Client: The target is a flavodoxin-like domain-containing protein from Bacteroides: MRTKLLCLLLSVIGLCSCNSTSAQKHPQTSNATPRKSLVVFFSWGGNTRAVAEKISYLTGAEGFELKLAVPYTTDRDEIEEIAKREVRDKYKPELASLPQNIEQYDVIYIGSPCWFNTLATPVRTFLSTVDLSGKKIVPFMTHGGSRMGQSVQTIRRLATKANVTEGLAIRESNASNADNEILAWLKKHNLIK

The starting design is an 85-residue minibinder: MTLAEIKEKMREYYDEFFDKNGDEYGVYTAEQAKEFVEEAKKIAGDKYDELLKIAYEEYYYEDEDEDEEDGRLKNLFQRFKAFIS

Backbone model:
């Protein structure tokens, strides 16, 4: 197990060298396999969770679902009103827990439903609490029409020393059937082979 | 048209706008923002002043310096996006 993790940390596995990554190939192919990755996400209705699980499956990333200390209502009309108010006020709801040992991950996928053109507020709390300096942040959103909104700008403001990529927006009605779209996007950005 | 009908037409236009321009980084040029804002004005018609009031009063997310025309267009575009969210 430790040896396989060390091979992954060297970033190039296979044709060049199994355990001693060829430095001469890093400029062109160095992003093929990240050393360690984590999927941190919030999901209210399950759509973001479905996308997060597919990313974890395709990349091997560990998953961490953000839970509130005080859970939201399950009523859709009530959550829409809460979301509107919380986004407007830049509120930071208390989380029940945070992922441990964040320093061990090189790539962090950050997933959220799109609430009024930006991140759901539990994700705002996470980004404001955890030090993501030097991490590659890969955003993904589920949405009813707003796509990424200002989510990348919000992440950049809250995680000022992180490298935030362009994001993946998945229409929530397609979340359970988005495997090919997610795979193509991950390949486009050299996050898998 | 009602505000609800204006909202729905703006959502439909945003799908077309996105297909043309994308938003994977959420950053648009002032020209792109102007394009959307001008179409929103056409859609809203005589309710455009009401739409503006709602956009500025209810859908404030990012507060940037709005002294420049380009910055004002980009900010208004994002408020309209929140309105149609």
């Amino acid at each position: 197990m430790r040896t396989k993790l060390l091979c992954l940390l060297l970033s190039v596995i296979g044709l060049c060298s199994c355990n001693s990554t060829s430095a001469q190939k890093h400029p062109q192919t160095s992003n093929a396999t990240p050393r360690k990755s984590l999927v941190v996400f919030f999901s209210w209705g399950g759509n973001t969770r479905a996308v997060a699980e597919k990313i974890s499956y395709l990349t091997g990333a560990e998953g961490f679902e953000l839970k509130l200390a005080v859970p939201y209502t399950t009523d859709r009309d009530e959550i829409e009103e809460i979301a509107k108010r919380e986004v407007r006020d830049k509120y930071k709801p208390e989380l029940a827990s945070l992922p441990q040992n964040i320093e061990q991950y090189d790539v962090i996928y950050i997933g959220s439903p799109c609430w009024f053109n930006t991140l759901a507020t539990p994700v705002r709390t996470f980004l404001s609490t955890v030090d993501l300096s030097g991490k590659k942040i890969v955003p993904f959103m589920t949405h009813g029409g707003s796509r990424m909104g200002q989510s990348v700008q919000t992440i950049r403001r809250l995680a000022t020393k992180a490298n935030v990529t362009e994001g993946l927006a998945i229409r929530e009605s397609n979340a359970s059937n988005a495997d090919n779209e997610i795979l193509a996007w991950l390949k486009k950005h050299n996050l898998i082979k | 048209m009602t505000l609800a009908e204006i909202k729905e037409k703006m959502r439909e236009y945003y799908d077309e706008f996105f297909d043309k321009n994308g938003d994977e980084y959420g950053v648009y040029t002032a020209e792109q923002a102007k394009e959307f804002v001008e179409e929103a004005k056409k859609i809203a018609g005589d309710k455009y002043d009401e739409l503006l009031k709602i956009a500025y009063e209810e859908y404030y997310y990012e507060d940037e310096d709005e002294d420049e025309e380009d910055g004002r267009l980009k900010n208004l575009f994002q408020r309209f996006k929140a309105f149609i969210s």

What is the site like?

Consultant: It spans helices, strands and loops. Target Phe116 offers a hydrophobic surface, Asn117, Ser146 and Gln150 offer hydrogen bonds, and Glu166 is acidic. Much of the rest is basic, including target Lys84, Arg147, Arg157, Arg171 and Lys188. All structures and binding outcomes here are computed, not measured, and may be mistaken.

Client: Trial 1 makes the binder mutations Q78Y and K81Y in helix 4. Both original residues hydrogen-bond to target Asn117, while Gln78 also touches target Gln150 and Lys81 bonds to the backbone of target Ser146. Does the variant retain, exceed or fall short of the starting design's binding?

Consultant: It is predicted to fall far short, so the start remains our baseline. No reliable pose emerges. Two bulky rings may disrupt this polar patch, though their effects cannot be separated.

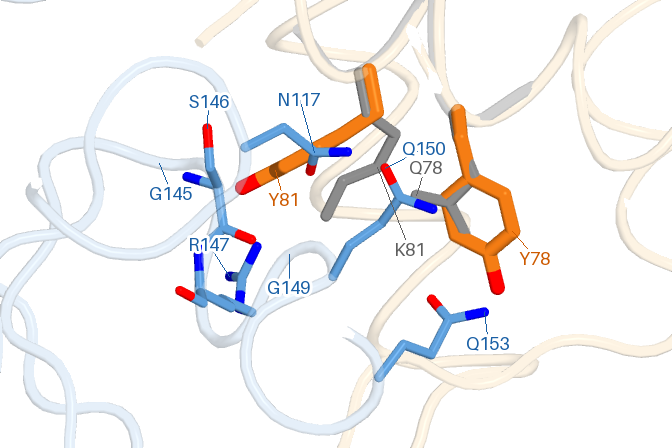
Q78Y and K81Y are laid onto the earlier pose near target Asn117, Ser146 and Gln150, with old side chains gray, new ones orange and target residues blue. The close-ups each come from a single predicted structure, whose polar contacts are dashed; the text follows the consensus of the predictions, so the two can differ.

Client: Trial 2 makes Y60A and Y61V in a loop. Binder Tyr60 grazes target Arg88, and Tyr61 rests on target Gln150. Does this undermine what the baseline does well?

Consultant: No, it builds on it, with a large predicted gain, and both mutations carry forward. Ala60 sits against target Arg88, while the backbones of binder Val61 and Glu62 hydrogen-bond to target Lys90 and Arg157, respectively. Smaller side chains may let the loop settle closer, but the credit belongs to the pair.

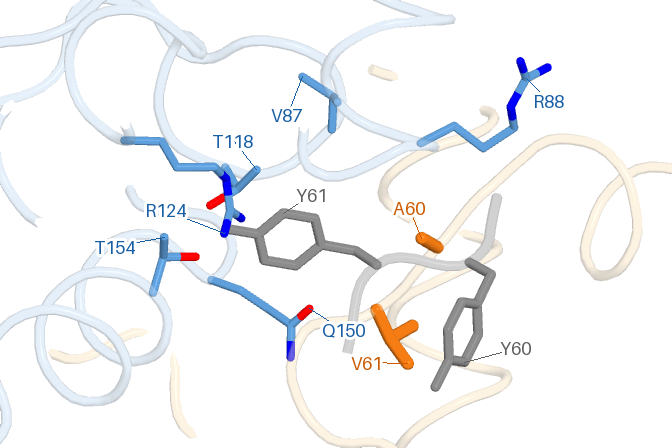
Y60A and Y61V are shown with target Arg88, Arg124 and Gln150.

Client: Trial 3 combines F18D and Y59W. Binder Phe18, in helix 1, lies against target Arg147, and loop residue Tyr59 against target Lys84 and Phe116. True or false: this would boost affinity.

Consultant: False; predicted affinity drops sharply. The variant cannot be placed with confidence. Aspartate may sacrifice useful packing, or tryptophan may be too bulky for its spot.

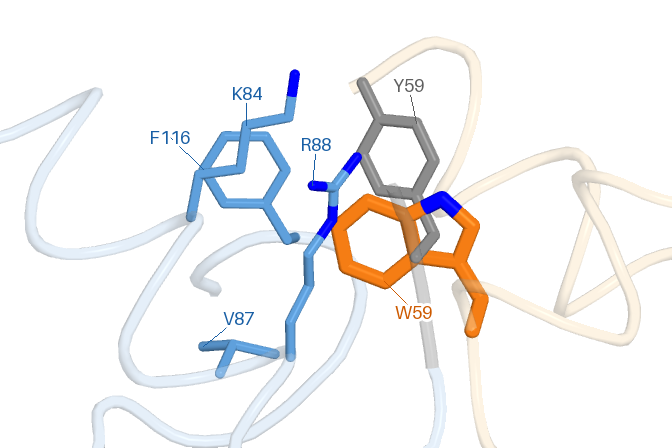
Y59W is shown with target Lys84, Arg88 and Phe116.

Client: Trial 4 pairs F18E with G26D. Binder Phe18 touches target Arg147, and the backbone of loop residue Gly26 hydrogen-bonds to target Gln153. Which binds more strongly, variant or baseline?

Consultant: The baseline is predicted to. Both new acids form salt bridges with target Arg147, and Asp26 bonds to the backbone of target Met148. However, binder Asp15 loses its own bridge to that arginine, so the acids may be competing for one partner.

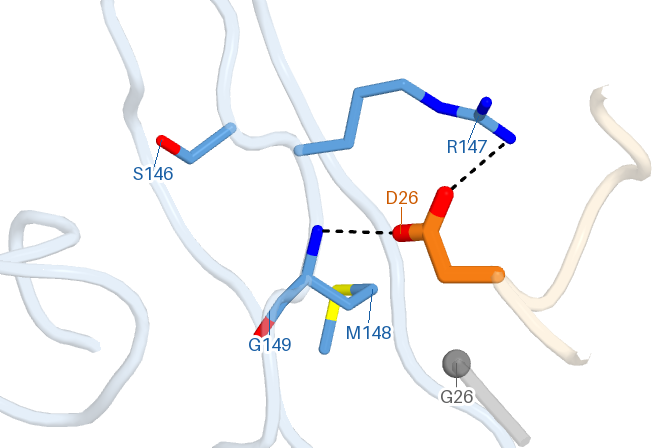
G26D is shown with target Arg147 and Met148.

Client: Trial 5 is F18Y alone, adding a hydroxyl to the ring that leans on target Arg147. How do you rate it?

Consultant: Beneficial, most likely: predicted binding improves, and Tyr18 joins the baseline. Its ring still meets target Arg147, and binder Tyr25 gains a hydrogen bond to target Glu166. An aromatic face suits arginine's flat charged group, though no direct contact explains the hydroxyl's benefit.

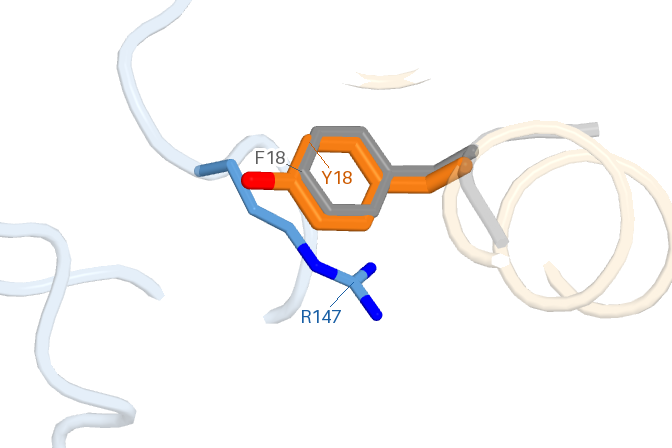
F18Y is shown beside target Arg147.

Client: Trial 6 is K81Y by itself. Binder Lys81 touches and hydrogen-bonds to target Asn117. Would you expect this to help engagement?

Consultant: No, it is expected to hinder it severely, leaving no dependable pose. The ring may not fit beside target Asn117. This mutation could account for trial 1, although that does not clear Q78Y.

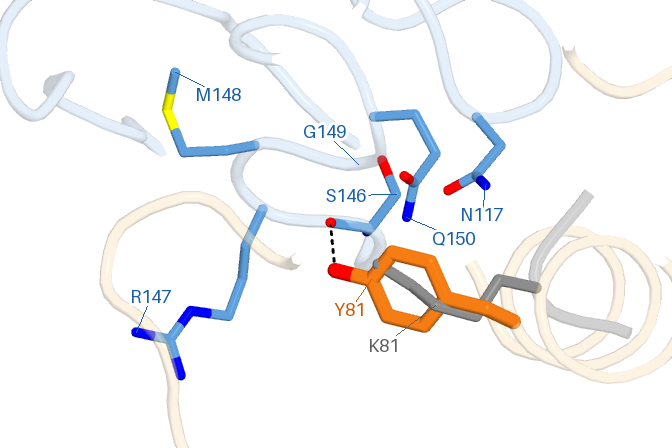
K81Y is shown with target Asn117, Ser146 and Gln150.

Client: Trial 7 makes D15E and Y18D in helix 1. Binder Asp15 forms salt bridges with target Arg147 and Arg171, and Tyr18 rests on the former. Does the variant retain, exceed or fall short of baseline binding?

Consultant: It falls far short in the prediction. Asp18 bridges to target Arg147, but Glu15 finds no lasting partner, and binder Glu24 loses its backbone bond to target Gly167. New hydrogen bonds elsewhere apparently do not compensate. Where an acid sits seems to matter more than total charge.

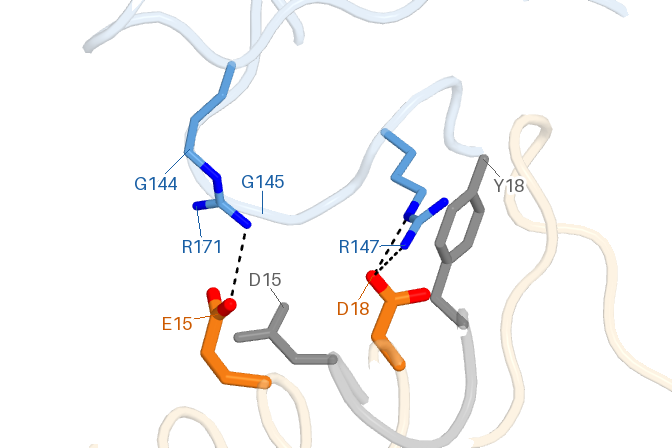
D15E and Y18D are shown with target Arg147 and Arg171.

Client: Trial 8 combines V37I and K81L. Binder Val37, in helix 2, has no stable target contact, while Lys81 bonds to target Asn117. Does this undermine the baseline?

Consultant: Yes, predicted binding suffers greatly. Ile37 stays out of the interface, and Leu81 touches target Asn117 without the hydrogen bond. Binder Tyr25 also loses its bond to target Glu166. K81L is the likelier cause, but it is not isolated here.

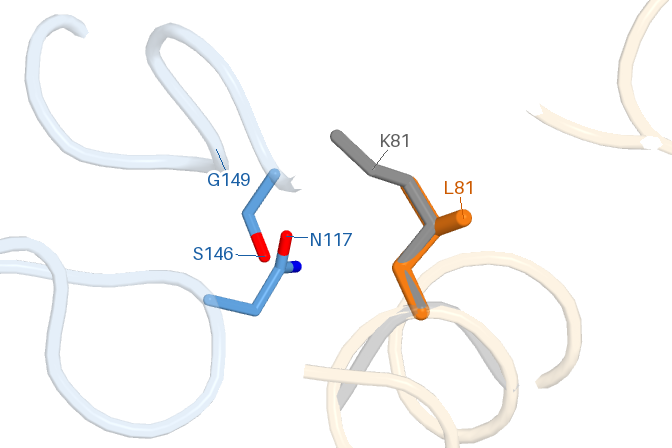
K81L is shown with target Asn117, Ser146 and Gly149.

Client: Trial 9 is K81S, putting a small polar residue where lysine meets target Asn117. True or false: affinity would rise.

Consultant: False; computed affinity falls steeply, and no trustworthy bound arrangement appears. Serine can hydrogen-bond, but it may be too short to stand in for lysine.

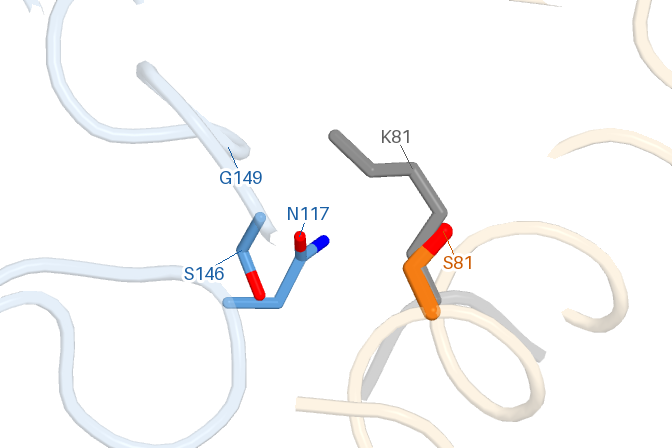
K81S is shown near target Asn117, Ser146 and Gly149.

Client: Trial 10 is Y14F in helix 1, where binder Tyr14 lies against target Ser146. How does it rank against the baseline?

Consultant: Their predicted binding looks equivalent, so Tyr14 stays. Phe14 contacts target Gly145 and Ser146, while binder Lys81 trades its hydrogen bond with target Asn117 for a backbone bond to that serine. The hydroxyl seems dispensable as long as the ring remains.

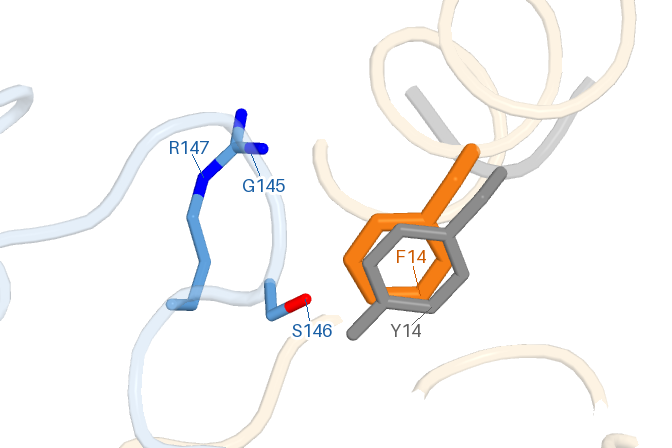
Y14F is shown with target Gly145, Ser146 and Arg147.

Client: Trial 11 is K81Q, replacing the lysine that bonds to target Asn117 with a neutral amide. How would you rate that?

Consultant: Very harmful, by the prediction. Gln81 keeps both the packing and the hydrogen bond with target Asn117, yet binder Tyr25 and Val61 lose their bonds to target Glu166 and Lys90. Bonding to the asparagine is apparently not enough; lysine may help seat the wider interface.

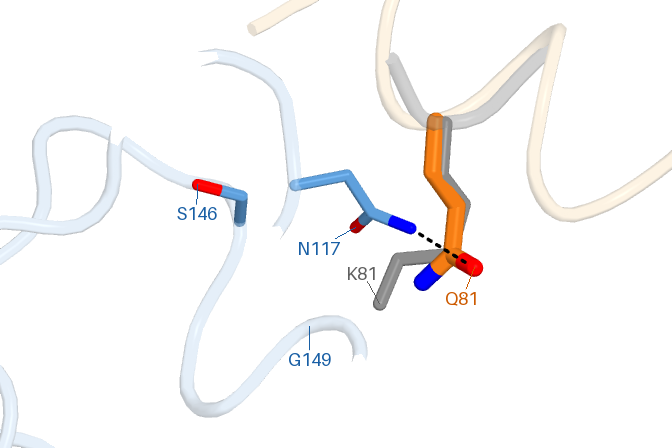
K81Q is shown beside target Asn117, Ser146 and Gly149.

Client: Trial 12 pairs E24S with A82Q. Binder loop residue Glu24 bridges to target Lys188 and hydrogen-bonds to target Gly167, Trp185 and His189, but lies against the target's like-charged Glu166. Binder Ala82, in helix 4, only brushes target Phe116 and Asn117. Should this help engagement?

Consultant: No, it is expected to hinder it greatly. Gln82 rests on target Phe116 and binder Arg11 reaches target Gly144 and Gly145, but Ser24 holds no persistent contact. Losing the glutamate's network probably outweighs any relief from repulsion, though A82Q may contribute.

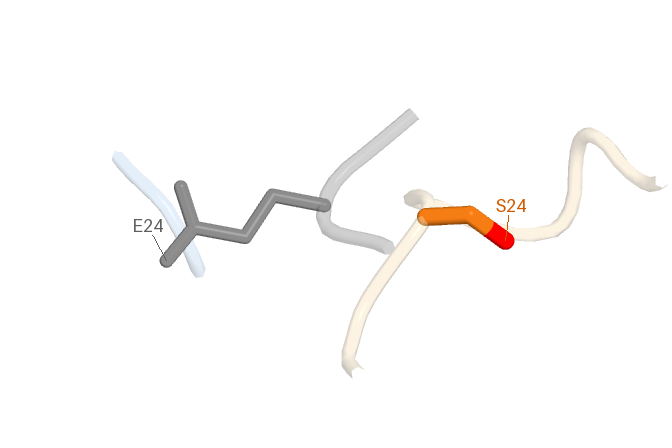
E24S is shown with the old binder laid onto the new pose and no target residue near enough to draw.

Client: Trial 13 is K81E, reversing the charge of the residue bonded to target Asn117. Does it retain, exceed or fall short of baseline binding?

Consultant: It is predicted to fall short, though by less than the other replacements here. Glu81 still touches and bonds to target Asn117, and binder Glu64 gains a bridge to target Lys90, but binder Glu62 loses bonds to target Gln150 and Thr154. Since an acid fares better than neutral glutamine, charge alone cannot explain the preference for lysine, and the contacts leave it unresolved.

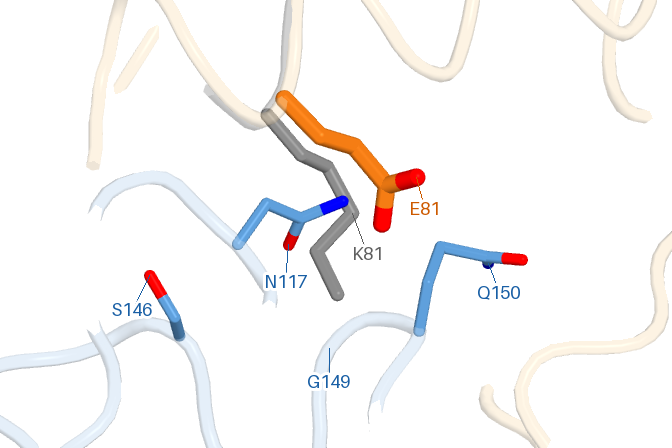
K81E is shown with target Asn117, Ser146 and Gln150.

Client: Trial 14 makes Y18T and G26K. Binder Tyr18 leans on target Arg147, and Gly26 skims target Met148, Gly149 and Gln153. Does this undermine the baseline's strengths?

Consultant: Yes, modelled binding is far weaker. Thr18 still meets target Arg147 and Lys26 hardly reaches target Gln153, while binder Glu24 loses its bonds to target Gly167 and Trp185. The missing ring, a lysine near a basic surface, or the loss of glycine's flexibility could each be responsible.

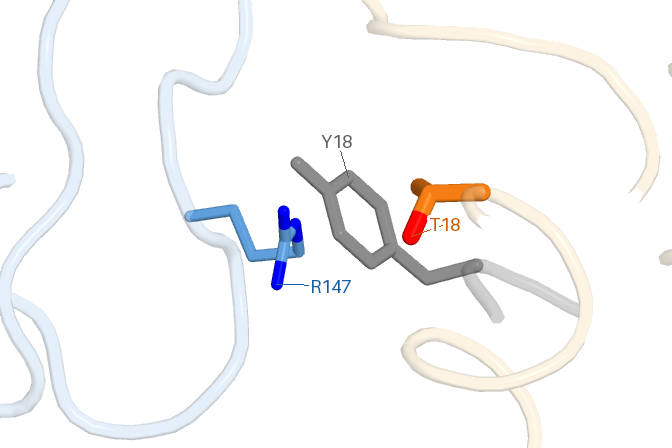
Y18T is shown beside target Arg147.

Client: Trial 15 is A60Q, at the loop alanine that sits against target Arg88. True or false: this would boost affinity.

Consultant: False; predicted affinity is much lower, with no convincing pose. Glutamine may crowd a closely fitting loop, which agrees with the gain when binder Tyr60 and Tyr61 shrink together.

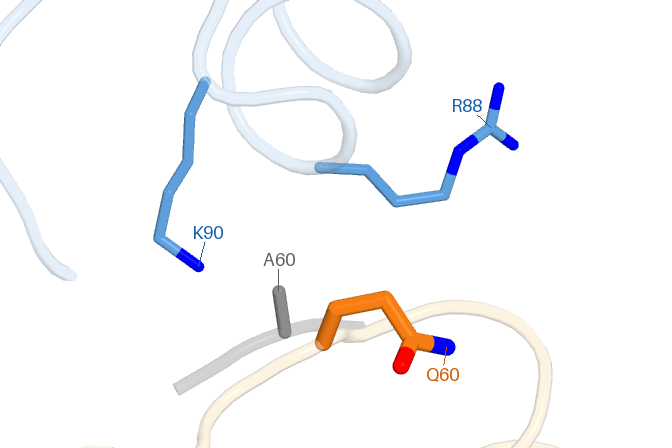
A60Q is laid onto the earlier pose near target Arg88 and Lys90.

Client: Trial 16 is D23E, lengthening a binder loop aspartate that has no consistent target contact. Which binds more strongly, variant or baseline?

Consultant: The baseline, according to the prediction. Glu23 touches target Met148 and bonds to its backbone, but neighboring binder Glu24 loses contacts with target Glu166, Gly167 and Trp185. The new attachment may pull the loop away from a more valuable one.

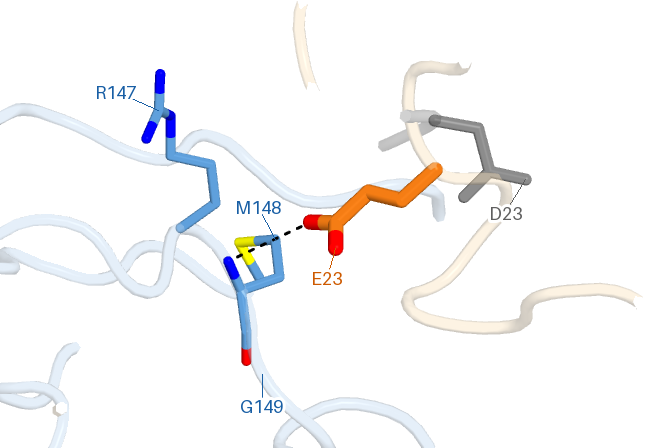
D23E is shown with target Arg147, Met148 and Gly149.

Client: Which design comes out best overall?

Consultant: The trial 5 design, carrying F18Y, Y60A and Y61V. It is predicted to bind far better than the start, with a confidently modelled interface: MTLAEIKEKMREYYDEFYDKNGDEYGVYTAEQAKEFVEEAKKIAGDKYDELLKIAYEEYAVEDEDEDEEDGRLKNLFQRFKAFIS

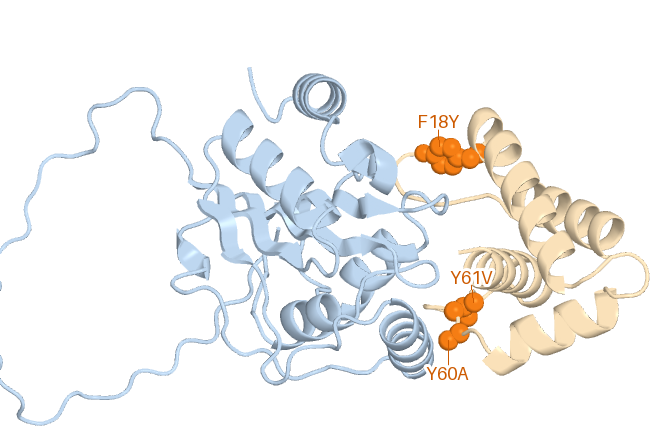
The whole final complex shows the target in pale blue and the binder in pale orange, with side chains that differ from the start as orange spheres.

Client: What does this target want from a binder?

Consultant: The predictions favor well-placed acids: binder Asp15 facing target Arg147 and Arg171, Glu24 facing target Lys188, Glu58 facing target Lys84, and Glu62 facing target Arg124 and Arg157. The last two rest on modelled contacts alone, as do binder Tyr25 against target Glu166 and Ser85 against target Phe116.

They also favor aromatic rings on binder helix 1, with tyrosine at 18 and either tyrosine or phenylalanine at 14, and a compact Ala60 and Val61 after Tyr59. Facing target Asn117, the best design keeps binder Gln78 and Lys81, and that lysine outranks every replacement tried.

The predictions argue against enlarging binder position 60, crowding extra acids around target Arg147, or gaining a local contact at the expense of binder Glu24's network.